Biochemist: The target is a phage transcriptional regulator from Enterobacterales, or perhaps one domain of it: MKHPAVERAIQIAGSQKSLAVAIGRPQSLISSWLNCKKKVSAKSVPEIVDLTNGEVLAHELRPDLPRVFPAPKD

The starting binder is an antibody Fv: VH: EVQLVESGGGLVRPGRSLRLSCTVSGFTLKDYHMSWVRQAPGKGLEWISFIRNFRLRGTKEYAASVKGRFTISRDDSKNIAYLQMNSLKTEDTAVYYCTRNTLPSRRKYDERNKEVWGQGTTVTVSS VL: DIQMTQSPSSLSASVGDRVTITCRTSQDIYKFFAWYQQKPGKAPKLLIFDATSLETGVPSRFSGSGSGTVFTLTISSLQPEDFAAYYCQQGNDFPRTFGQGTRLEIK

In silico complex, binder last:
């Protein structure tokens, strides 16, 4: 199972390595998020939202935390 | 209408320099990654360079064949991307295309999902 | 670098034929894979992105399949305008790489 929001973030950054560099994380962690082996670190969520200009949203990265990262009204 | 127009190609001797321009219209360059792809006469396609958008701080990638000699850049205020080609060699002879790379979007059928190519500009490097 | 090997290198076919072109990659690239068409004297045109997704305006007779290391482009009923060169490209790693191309010619 792949994480669709992480996948979109990878495509926007250009590669798993590129996303990792952009947010200051190891590439192995990006891979673990993509493969749903670990949840996306809450600290990284705003960074990913910003670098994607909102094409990836916080609630998509951590759907398990709806109170911390609510879906936008609309 | 989204459009990319390459310019600056020509005939040059080995060791000289050229600067290619990719002038875009119909979209805001700032938000997009851009690439250069070349095709030598009678040959296949070769990816040569990539520059990320403003939010990814315009970071760059190069093929080994051009690294250290070519520099991709962008001027988002003018909606122009560039390829500075130094120390040109005969094997650099090709048609050079700029491309606006796909930008994944939350919206289905978004124009931002569409990859766009220019018409190409020809660079000939010969004695 | 990820090598992309297309087969066949050239192919002759008749209008109405079903044709397939295969691209093999030297390592797993998930679905970050595209097919391009190029007619003589023209820029390449994106046909398929993400291995299976049709680009806007591309006829439904084109389809892509595969993931990982083996990818296939299929044209279900060949039309006269489909005689062209076809290239695969991986978008998983830098440098990006293209296959060597497949020339599809009229029989």
């Amino acid at each position: 199972m792949k994480h669709p929001a992480v996948e979109r973030a990878i495509q926007i950054a250009g590669s798993q390595k590129s996303l990792a560099v952009a947010i200051g994380r190891p590439q192995s962690l990006i891979s673990s998020w993509l493969n749903c082996k670990k949840k996306v670190s809450a600290k990284s969520v705003p960074e990913i939202v910003d670098l994607t200009n909102g094409e990836v949203l916080a609630h998509e990265l951590r759907p398990d935390l709806p109170r911390v990262f609510p879906a936008p009204k609309d | 209408e989204v459009q990319l127009v390459e310019s600056g190609g020509g005939l040059v001797r080995p060791g000289r320099s050229l600067r290619l321009s990719c002038t875009v219209s119909g979209f805001t360059l700032k938000d997009y990654h851009m690439s250069w792809v070349r095709q030598a006469p009678g040959k296949g396609l070769e990816w040569i360079s990539f520059i990320r958008n403003f939010r990814l701080r315009g970071t760059k990638e190069y093929a080994a064949s051009v690294k250290g000699r070519f520099t991709i850049s962008r001027d988002d205020s003018k909606n122009i991307a560039y390829l500075q080609m130094n120390s040109l060699k005969t094997e650099d002879t090709a048609v050079y295309y700029c491309t606006r790379n796909t930008l994944p979007s939350r919206r289905k059928y978004d124009e931002r999902n569409k990859e766009v190519w220019g018409q190409g500009t020809t660079v000939t490097v010969s004695s | 670098d990820i090598q992309m090997t297309q087969s066949p290198s050239s192919l002759s076919a008749s209008v109405g034929d079903r044709v397939t072109i295969t691209c093999r990659t030297s390592q797993d690239i998930y679905k970050f894979f595209a097919w391009y068409q190029q007619k003589p004297g023209k820029a390449p045109k994106l046909l398929i992105f993400d291995a299976t997704s049709l680009e806007t305006g591309v006829p439904s007779r084109f389809s892509g399949s595969g993931s990982g290391t083996v990818f296939t482009l299929t044209i279900s009923s060949l039309q006269p305008e489909d005689f062209a060169a076809y290239y695969c490209q991986q978008g998983n790693d830098f440098p990006r790489t293209f296959g060597q191309g497949t020339r599809l010619e009229i029989k």

Numbering sequentially along each chain, how does it sit?

Structural biologist: The light chain meets the target's helical Glu7, Ile10 and Gln11 and the loop at Gly14. The heavy chain surrounds target Ile12 and reaches Ser18, Leu51, Asn53, Glu55 and Glu60. All structures and binding outcomes here are computed estimates, not measurements. This design is our reference until a variant outperforms it.

Biochemist: Does heavy-chain R107D, in CDR-H3, reduce the predicted affinity?

Structural biologist: No, it raises it greatly, and this variant becomes the reference. Neither residue contacts the target steadily, and light-chain Lys31 actually stops packing on target Glu7, so contacts don't explain the gain. Perhaps an acid tempers this loop's dense positive charge.

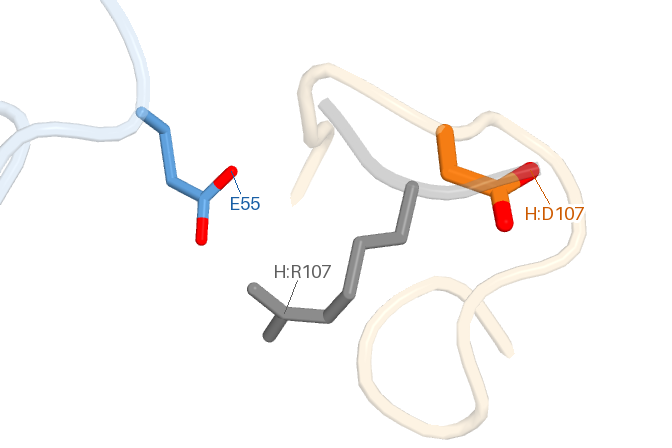
Heavy-chain R107D near target Glu55, with the old side chain gray, the new one orange and target residues blue. The close-ups each come from a single predicted structure, whose polar contacts are dashed; only those that persist from model to model count as bonds in the text.

Biochemist: Tell me if heavy-chain P104T, in the same loop, compromises binding.

Structural biologist: Yes, predicted binding suffers badly. Proline packs on target Gln11 and Ile12; threonine keeps Ile12 but trades Gln11 for Arg8, while heavy-chain Arg106 leaves target Leu57. Proline's rigid ring probably helps shape the loop.

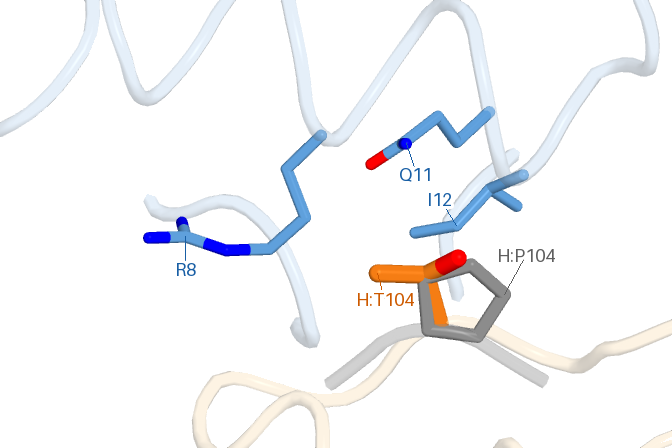
Heavy-chain P104T with target Arg8, Gln11 and Ile12.

Biochemist: Is heavy-chain R112Y, later in CDR-H3, worth pursuing?

Structural biologist: No, it is predicted to bind far worse. Arginine forms a salt bridge with target Glu55, which neutral tyrosine cannot, and the ring finds no steady contact instead.

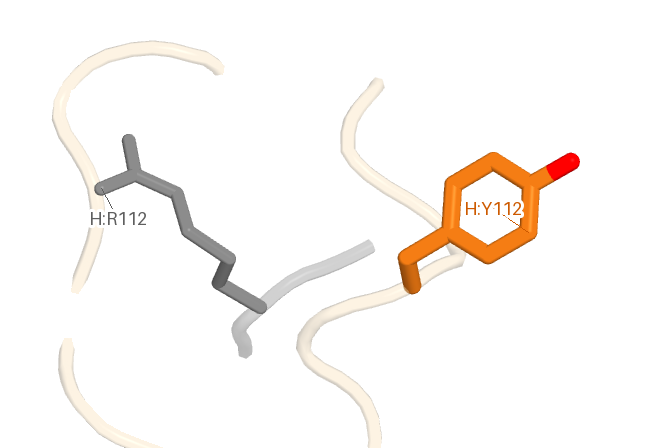
Heavy-chain R112Y, with the old binder laid onto the new pose and no target residue close enough to draw.

Biochemist: Would you expect heavy-chain R55L, in CDR-H2, to loosen the hold?

Structural biologist: Yes, the modelled hold loosens sharply. Arginine packs on target Leu51 and Asn53 and hydrogen-bonds to the latter. Leucine only rests against Asn53, suggesting this spot needs a polar group.

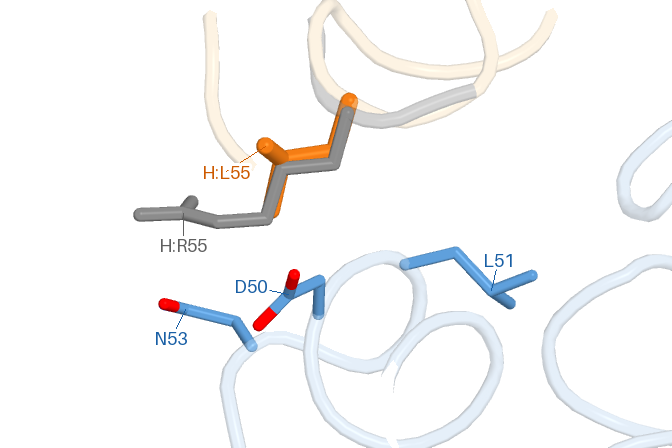
Heavy-chain R55L with target Asp50, Leu51 and Asn53.

Biochemist: Does light-chain F32I, in CDR-L1, improve binding?

Structural biologist: No, predicted binding is far worse. Phenylalanine lies across target Glu7, Ile10 and Gln11, whereas the variant cannot be placed reliably. A smaller, branched side chain presumably can't cover that helix face as a flat ring does.

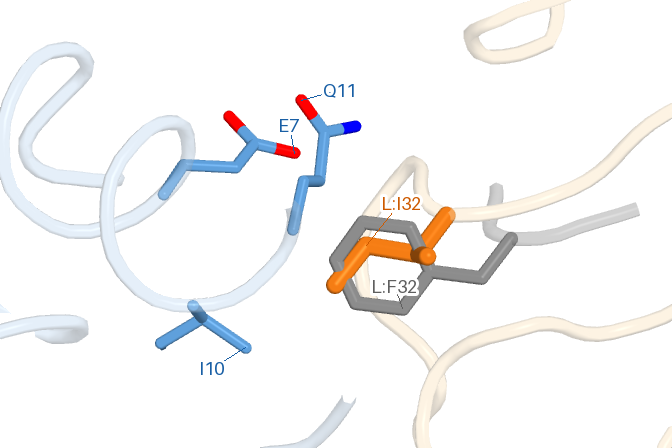
Light-chain F32I with target Glu7, Ile10 and Gln11.

Biochemist: Does light-chain R96P, in CDR-L3, weaken or strengthen the grip?

Structural biologist: It weakens the computed grip greatly. Arginine hydrogen-bonds to the backbone of target Gly14. Proline has no donor and may distort the loop, though the variant's position is too uncertain to tell.

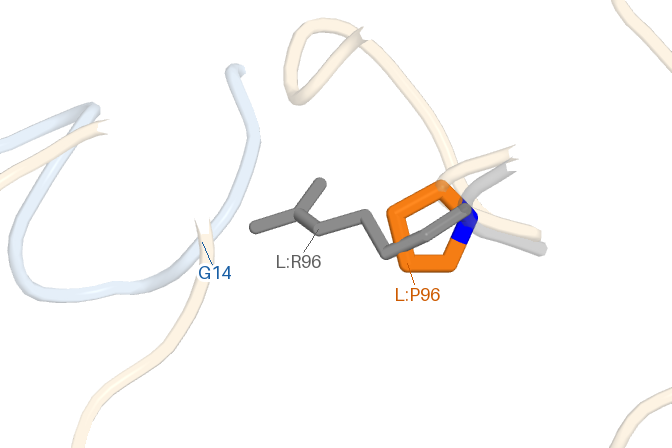
Light-chain R96P near target Gly14, with the variant laid onto the earlier design's pose.

Biochemist: Does heavy-chain R112L lower the affinity?

Structural biologist: Yes, the predicted affinity falls, though less than with tyrosine. Again the salt bridge to target Glu55 goes and nothing replaces it, so hydrophobic bulk seems a poor substitute here.

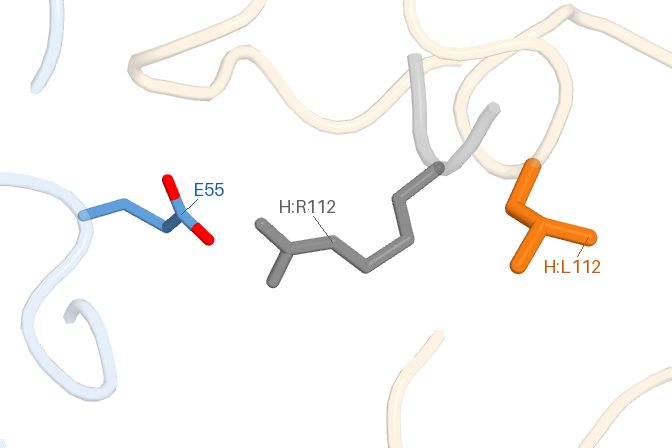
Heavy-chain R112L near target Glu55.

Biochemist: Tell me whether light-chain Y30E, in CDR-L1, harms binding.

Structural biologist: Yes, severely, in the prediction. Tyrosine packs on target Lys2 and Glu7 and hydrogen-bonds to Glu7. With glutamate, no dependable arrangement emerges; plausibly the ring is missed and the new acid repels Glu7.

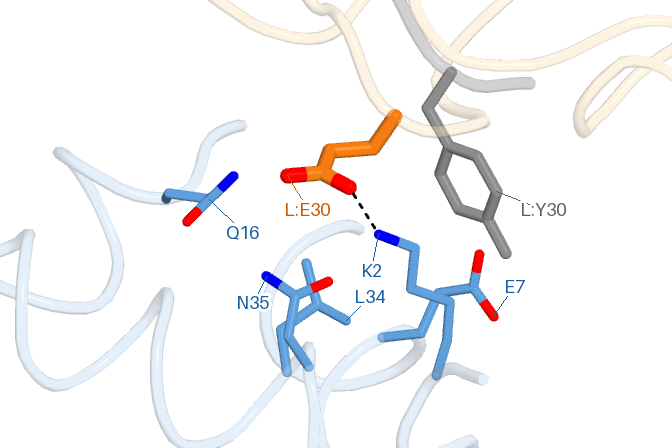
Light-chain Y30E with target Lys2, Glu7, Gln16, Leu34 and Asn35.

Biochemist: Is the heavy-chain R52G variant, in CDR-H2, worth taking further?

Structural biologist: No, expected binding is much poorer. Arginine hydrogen-bonds to target Ser18 and the Ala13 backbone, and glycine has no side chain to reach them. Other contacts shift too, with heavy-chain Leu56 sliding from target Ile12 to Ala13, so the arginine may steady the wider fit.

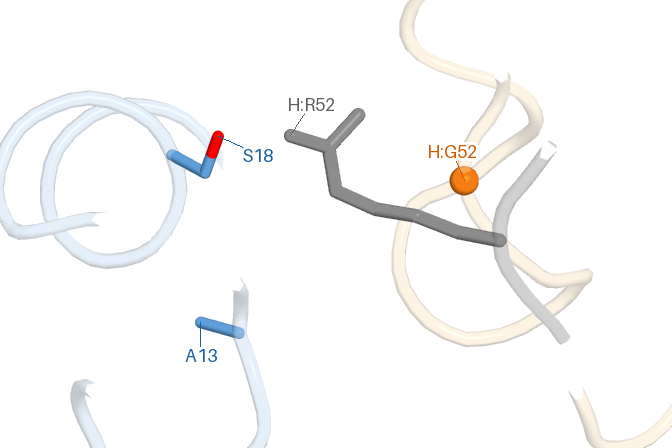
Heavy-chain R52G with target Ala13 and Ser18.

Biochemist: Would heavy-chain L103I, in CDR-H3, loosen the hold?

Structural biologist: No, the predicted hold is about the same, so the reference keeps leucine. It only grazes target Ile12, and isoleucine makes no lasting contact, so little seems to be at stake.

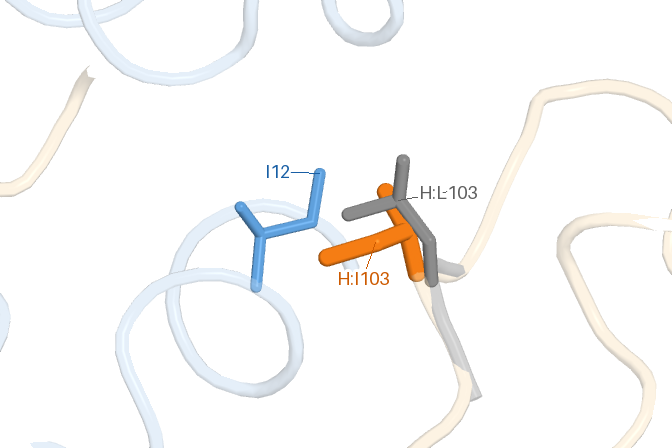
Heavy-chain L103I near target Ile12.

Biochemist: Does heavy-chain L56Y, in CDR-H2, help binding?

Structural biologist: No, it makes modelled binding far worse. Leucine nestles against target Ile12 and Leu51, a natural hydrophobic match. Tyrosine may be too large for that space, although the variant's placement is too doubtful to show a clash.

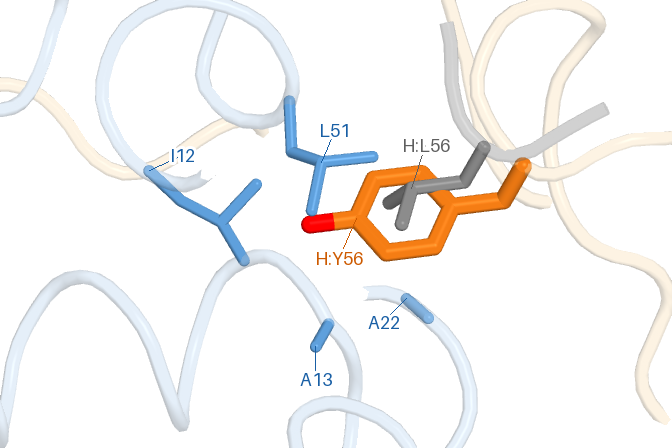
Heavy-chain L56Y with target Ile12, Ala13, Ala22 and Leu51.

Biochemist: Which way does heavy-chain T102Y, in CDR-H3, move the grip?

Structural biologist: It strengthens the predicted grip, and the reference now carries R107D+T102Y. Neither residue touches the target consistently, so the reason is unclear; the ring might support the loop. Heavy-chain Arg112 even loses its salt bridge with target Glu55, so that bridge is evidently dispensable in this variant.

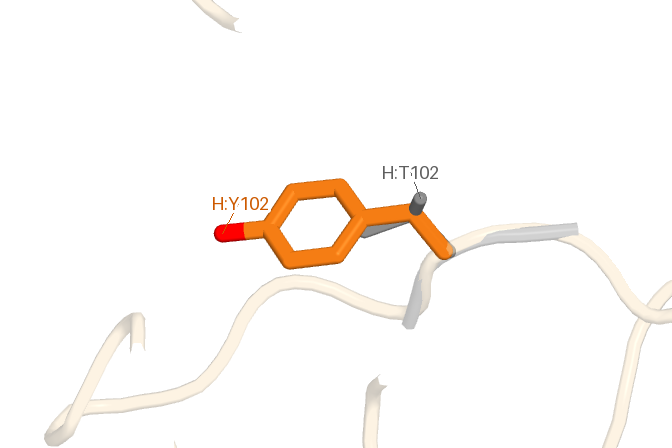
Heavy-chain T102Y, with no target residue close enough to draw.

Biochemist: Does heavy-chain S105Y, in the same loop, reduce affinity?

Structural biologist: Yes, computed affinity drops steeply. Serine packs on target Glu55 while its backbone hydrogen-bonds to target Arg8. Tyrosine keeps the packing but loses the bond, perhaps because its bulk displaces the backbone.

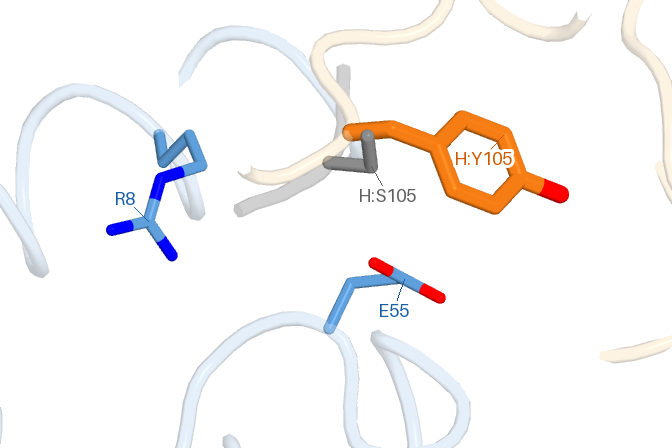
Heavy-chain S105Y with target Arg8 and Glu55.

Biochemist: Tell me if light-chain N92S, in CDR-L3, compromises binding.

Structural biologist: No, predicted binding is essentially unchanged, and asparagine stays. Both small polar residues merely brush target Gly14 and Ser15, as suits a position on the rim.

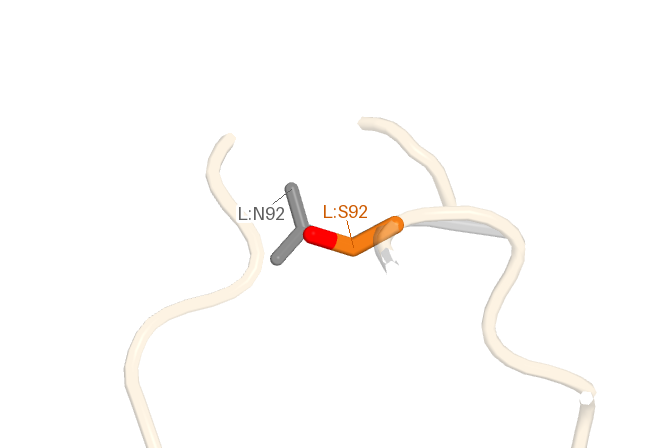
Light-chain N92S, with no target residue close enough to draw.

Biochemist: Is light-chain Y30S worth pursuing?

Structural biologist: No, it is expected to bind worse, though the penalty is milder than glutamate's. Serine keeps a hydrogen bond to target Glu7 but loses the packing on Lys2 and Glu7, and new contacts elsewhere don't compensate. Both the ring and the hydroxyl appear to count.

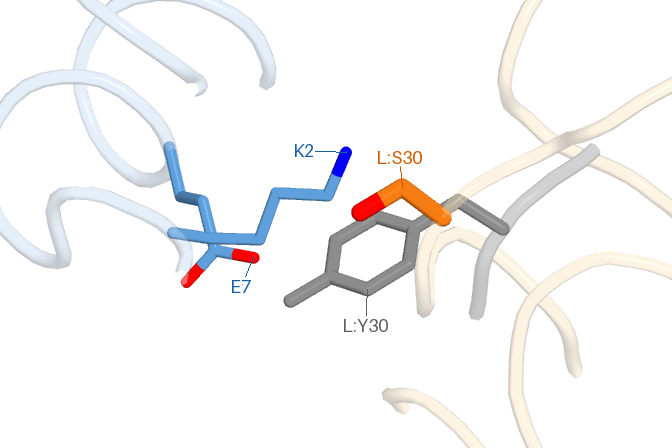
Light-chain Y30S with target Lys2 and Glu7.

Biochemist: Would you expect heavy-chain R55N to loosen the hold?

Structural biologist: No, it tightens the modelled hold, and this mutation joins the reference. Asparagine keeps the packing on target Leu51 and Asn53 and hydrogen-bonds to the Asp50 backbone in place of Asn53. Taken with leucine's result, this suggests that hydrogen bonding matters here and positive charge is unnecessary.

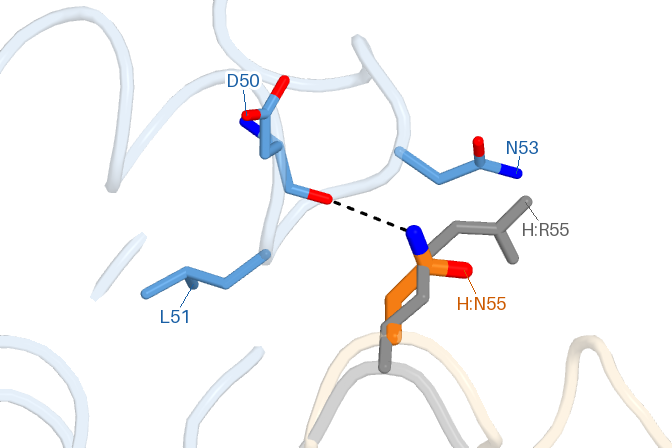
Heavy-chain R55N with target Asp50, Leu51 and Asn53.

Biochemist: Does light-chain K31H, in CDR-L1, improve binding?

Structural biologist: No, predicted binding is much worse. Lysine forms a salt bridge with target Glu7; histidine, shorter and mostly neutral, packs on target Lys2 instead. Light-chain Tyr30 also lets go of Glu7, which likely compounds the loss.

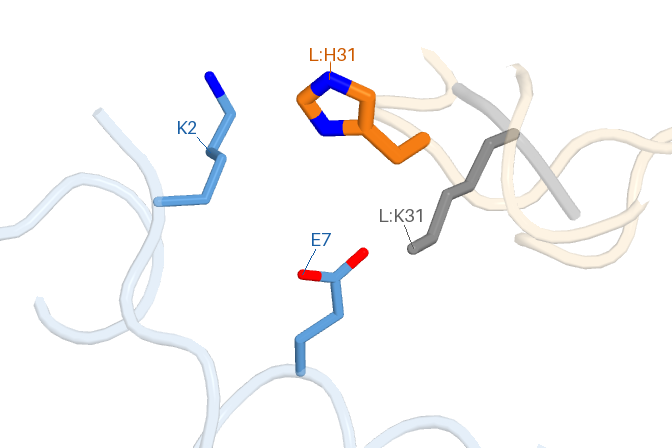
Light-chain K31H with target Lys2 and Glu7.

Biochemist: Does light-chain K31Y weaken or strengthen the grip?

Structural biologist: It weakens the expected grip greatly. Tyrosine also gives up target Glu7 for Lys2, and heavy-chain Asn55 loses target Asp50 and Leu51. Extra CDR-H3 contacts don't make up for it. Both replacements point to a need for lysine's charge.

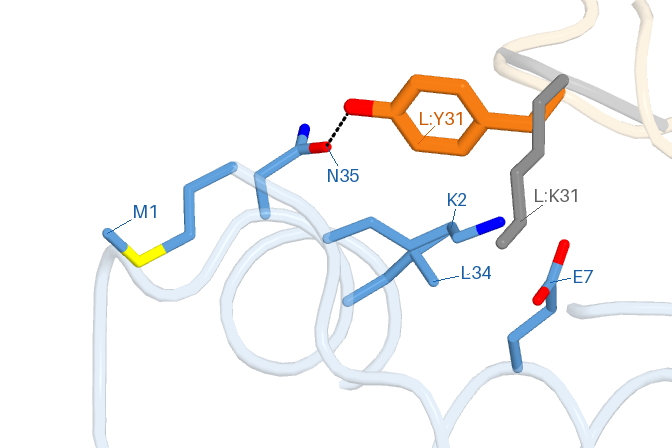
Light-chain K31Y with target Met1, Lys2, Glu7, Leu34 and Asn35, the old binder laid onto the new pose.

Biochemist: Which design comes out best overall?

Structural biologist: Heavy-chain R55N+T102Y+R107D, with the light chain unchanged. It is predicted to bind far better than the start, and its interface is modelled with confidence: VH: EVQLVESGGGLVRPGRSLRLSCTVSGFTLKDYHMSWVRQAPGKGLEWISFIRNFNLRGTKEYAASVKGRFTISRDDSKNIAYLQMNSLKTEDTAVYYCTRNYLPSRDKYDERNKEVWGQGTTVTVSS VL: DIQMTQSPSSLSASVGDRVTITCRTSQDIYKFFAWYQQKPGKAPKLLIFDATSLETGVPSRFSGSGSGTVFTLTISSLQPEDFAAYYCQQGNDFPRTFGQGTRLEIK

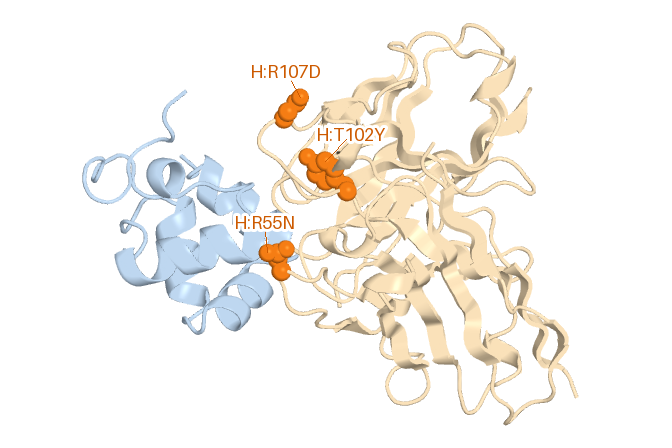
The final complex, with the target pale blue, the binder pale orange and the mutated side chains as orange spheres.

Biochemist: So what does this target want from a binder?

Structural biologist: On the light chain, the predictions favor surrounding target Glu7 with a hydrogen-bonding ring at Tyr30, a positive charge at Lys31 and a flat hydrophobic ring at Phe32, while Arg96 bonds to the target's Gly14 backbone.

On the heavy chain, they favor compact hydrophobic Leu56 and rigid Pro104 against target Ile12, a long donor at Arg52 for target Ala13 and Ser18, and a short polar Asn55 for the target's Asp50 backbone. CDR-H3 does best with a small Ser105, plus Tyr102 and Asp107, which help without steady target contact. Heavy-chain Arg112 outperforms tyrosine and leucine, although its salt bridge doesn't persist.

The predictions argue against an acid beside target Glu7, bulky rings at heavy-chain 56 or 105, and removing the side chains that bond to the target's backbone without supplying another donor. Conservative mutations at the rim, at heavy-chain 103 or light-chain 92, make little computed difference.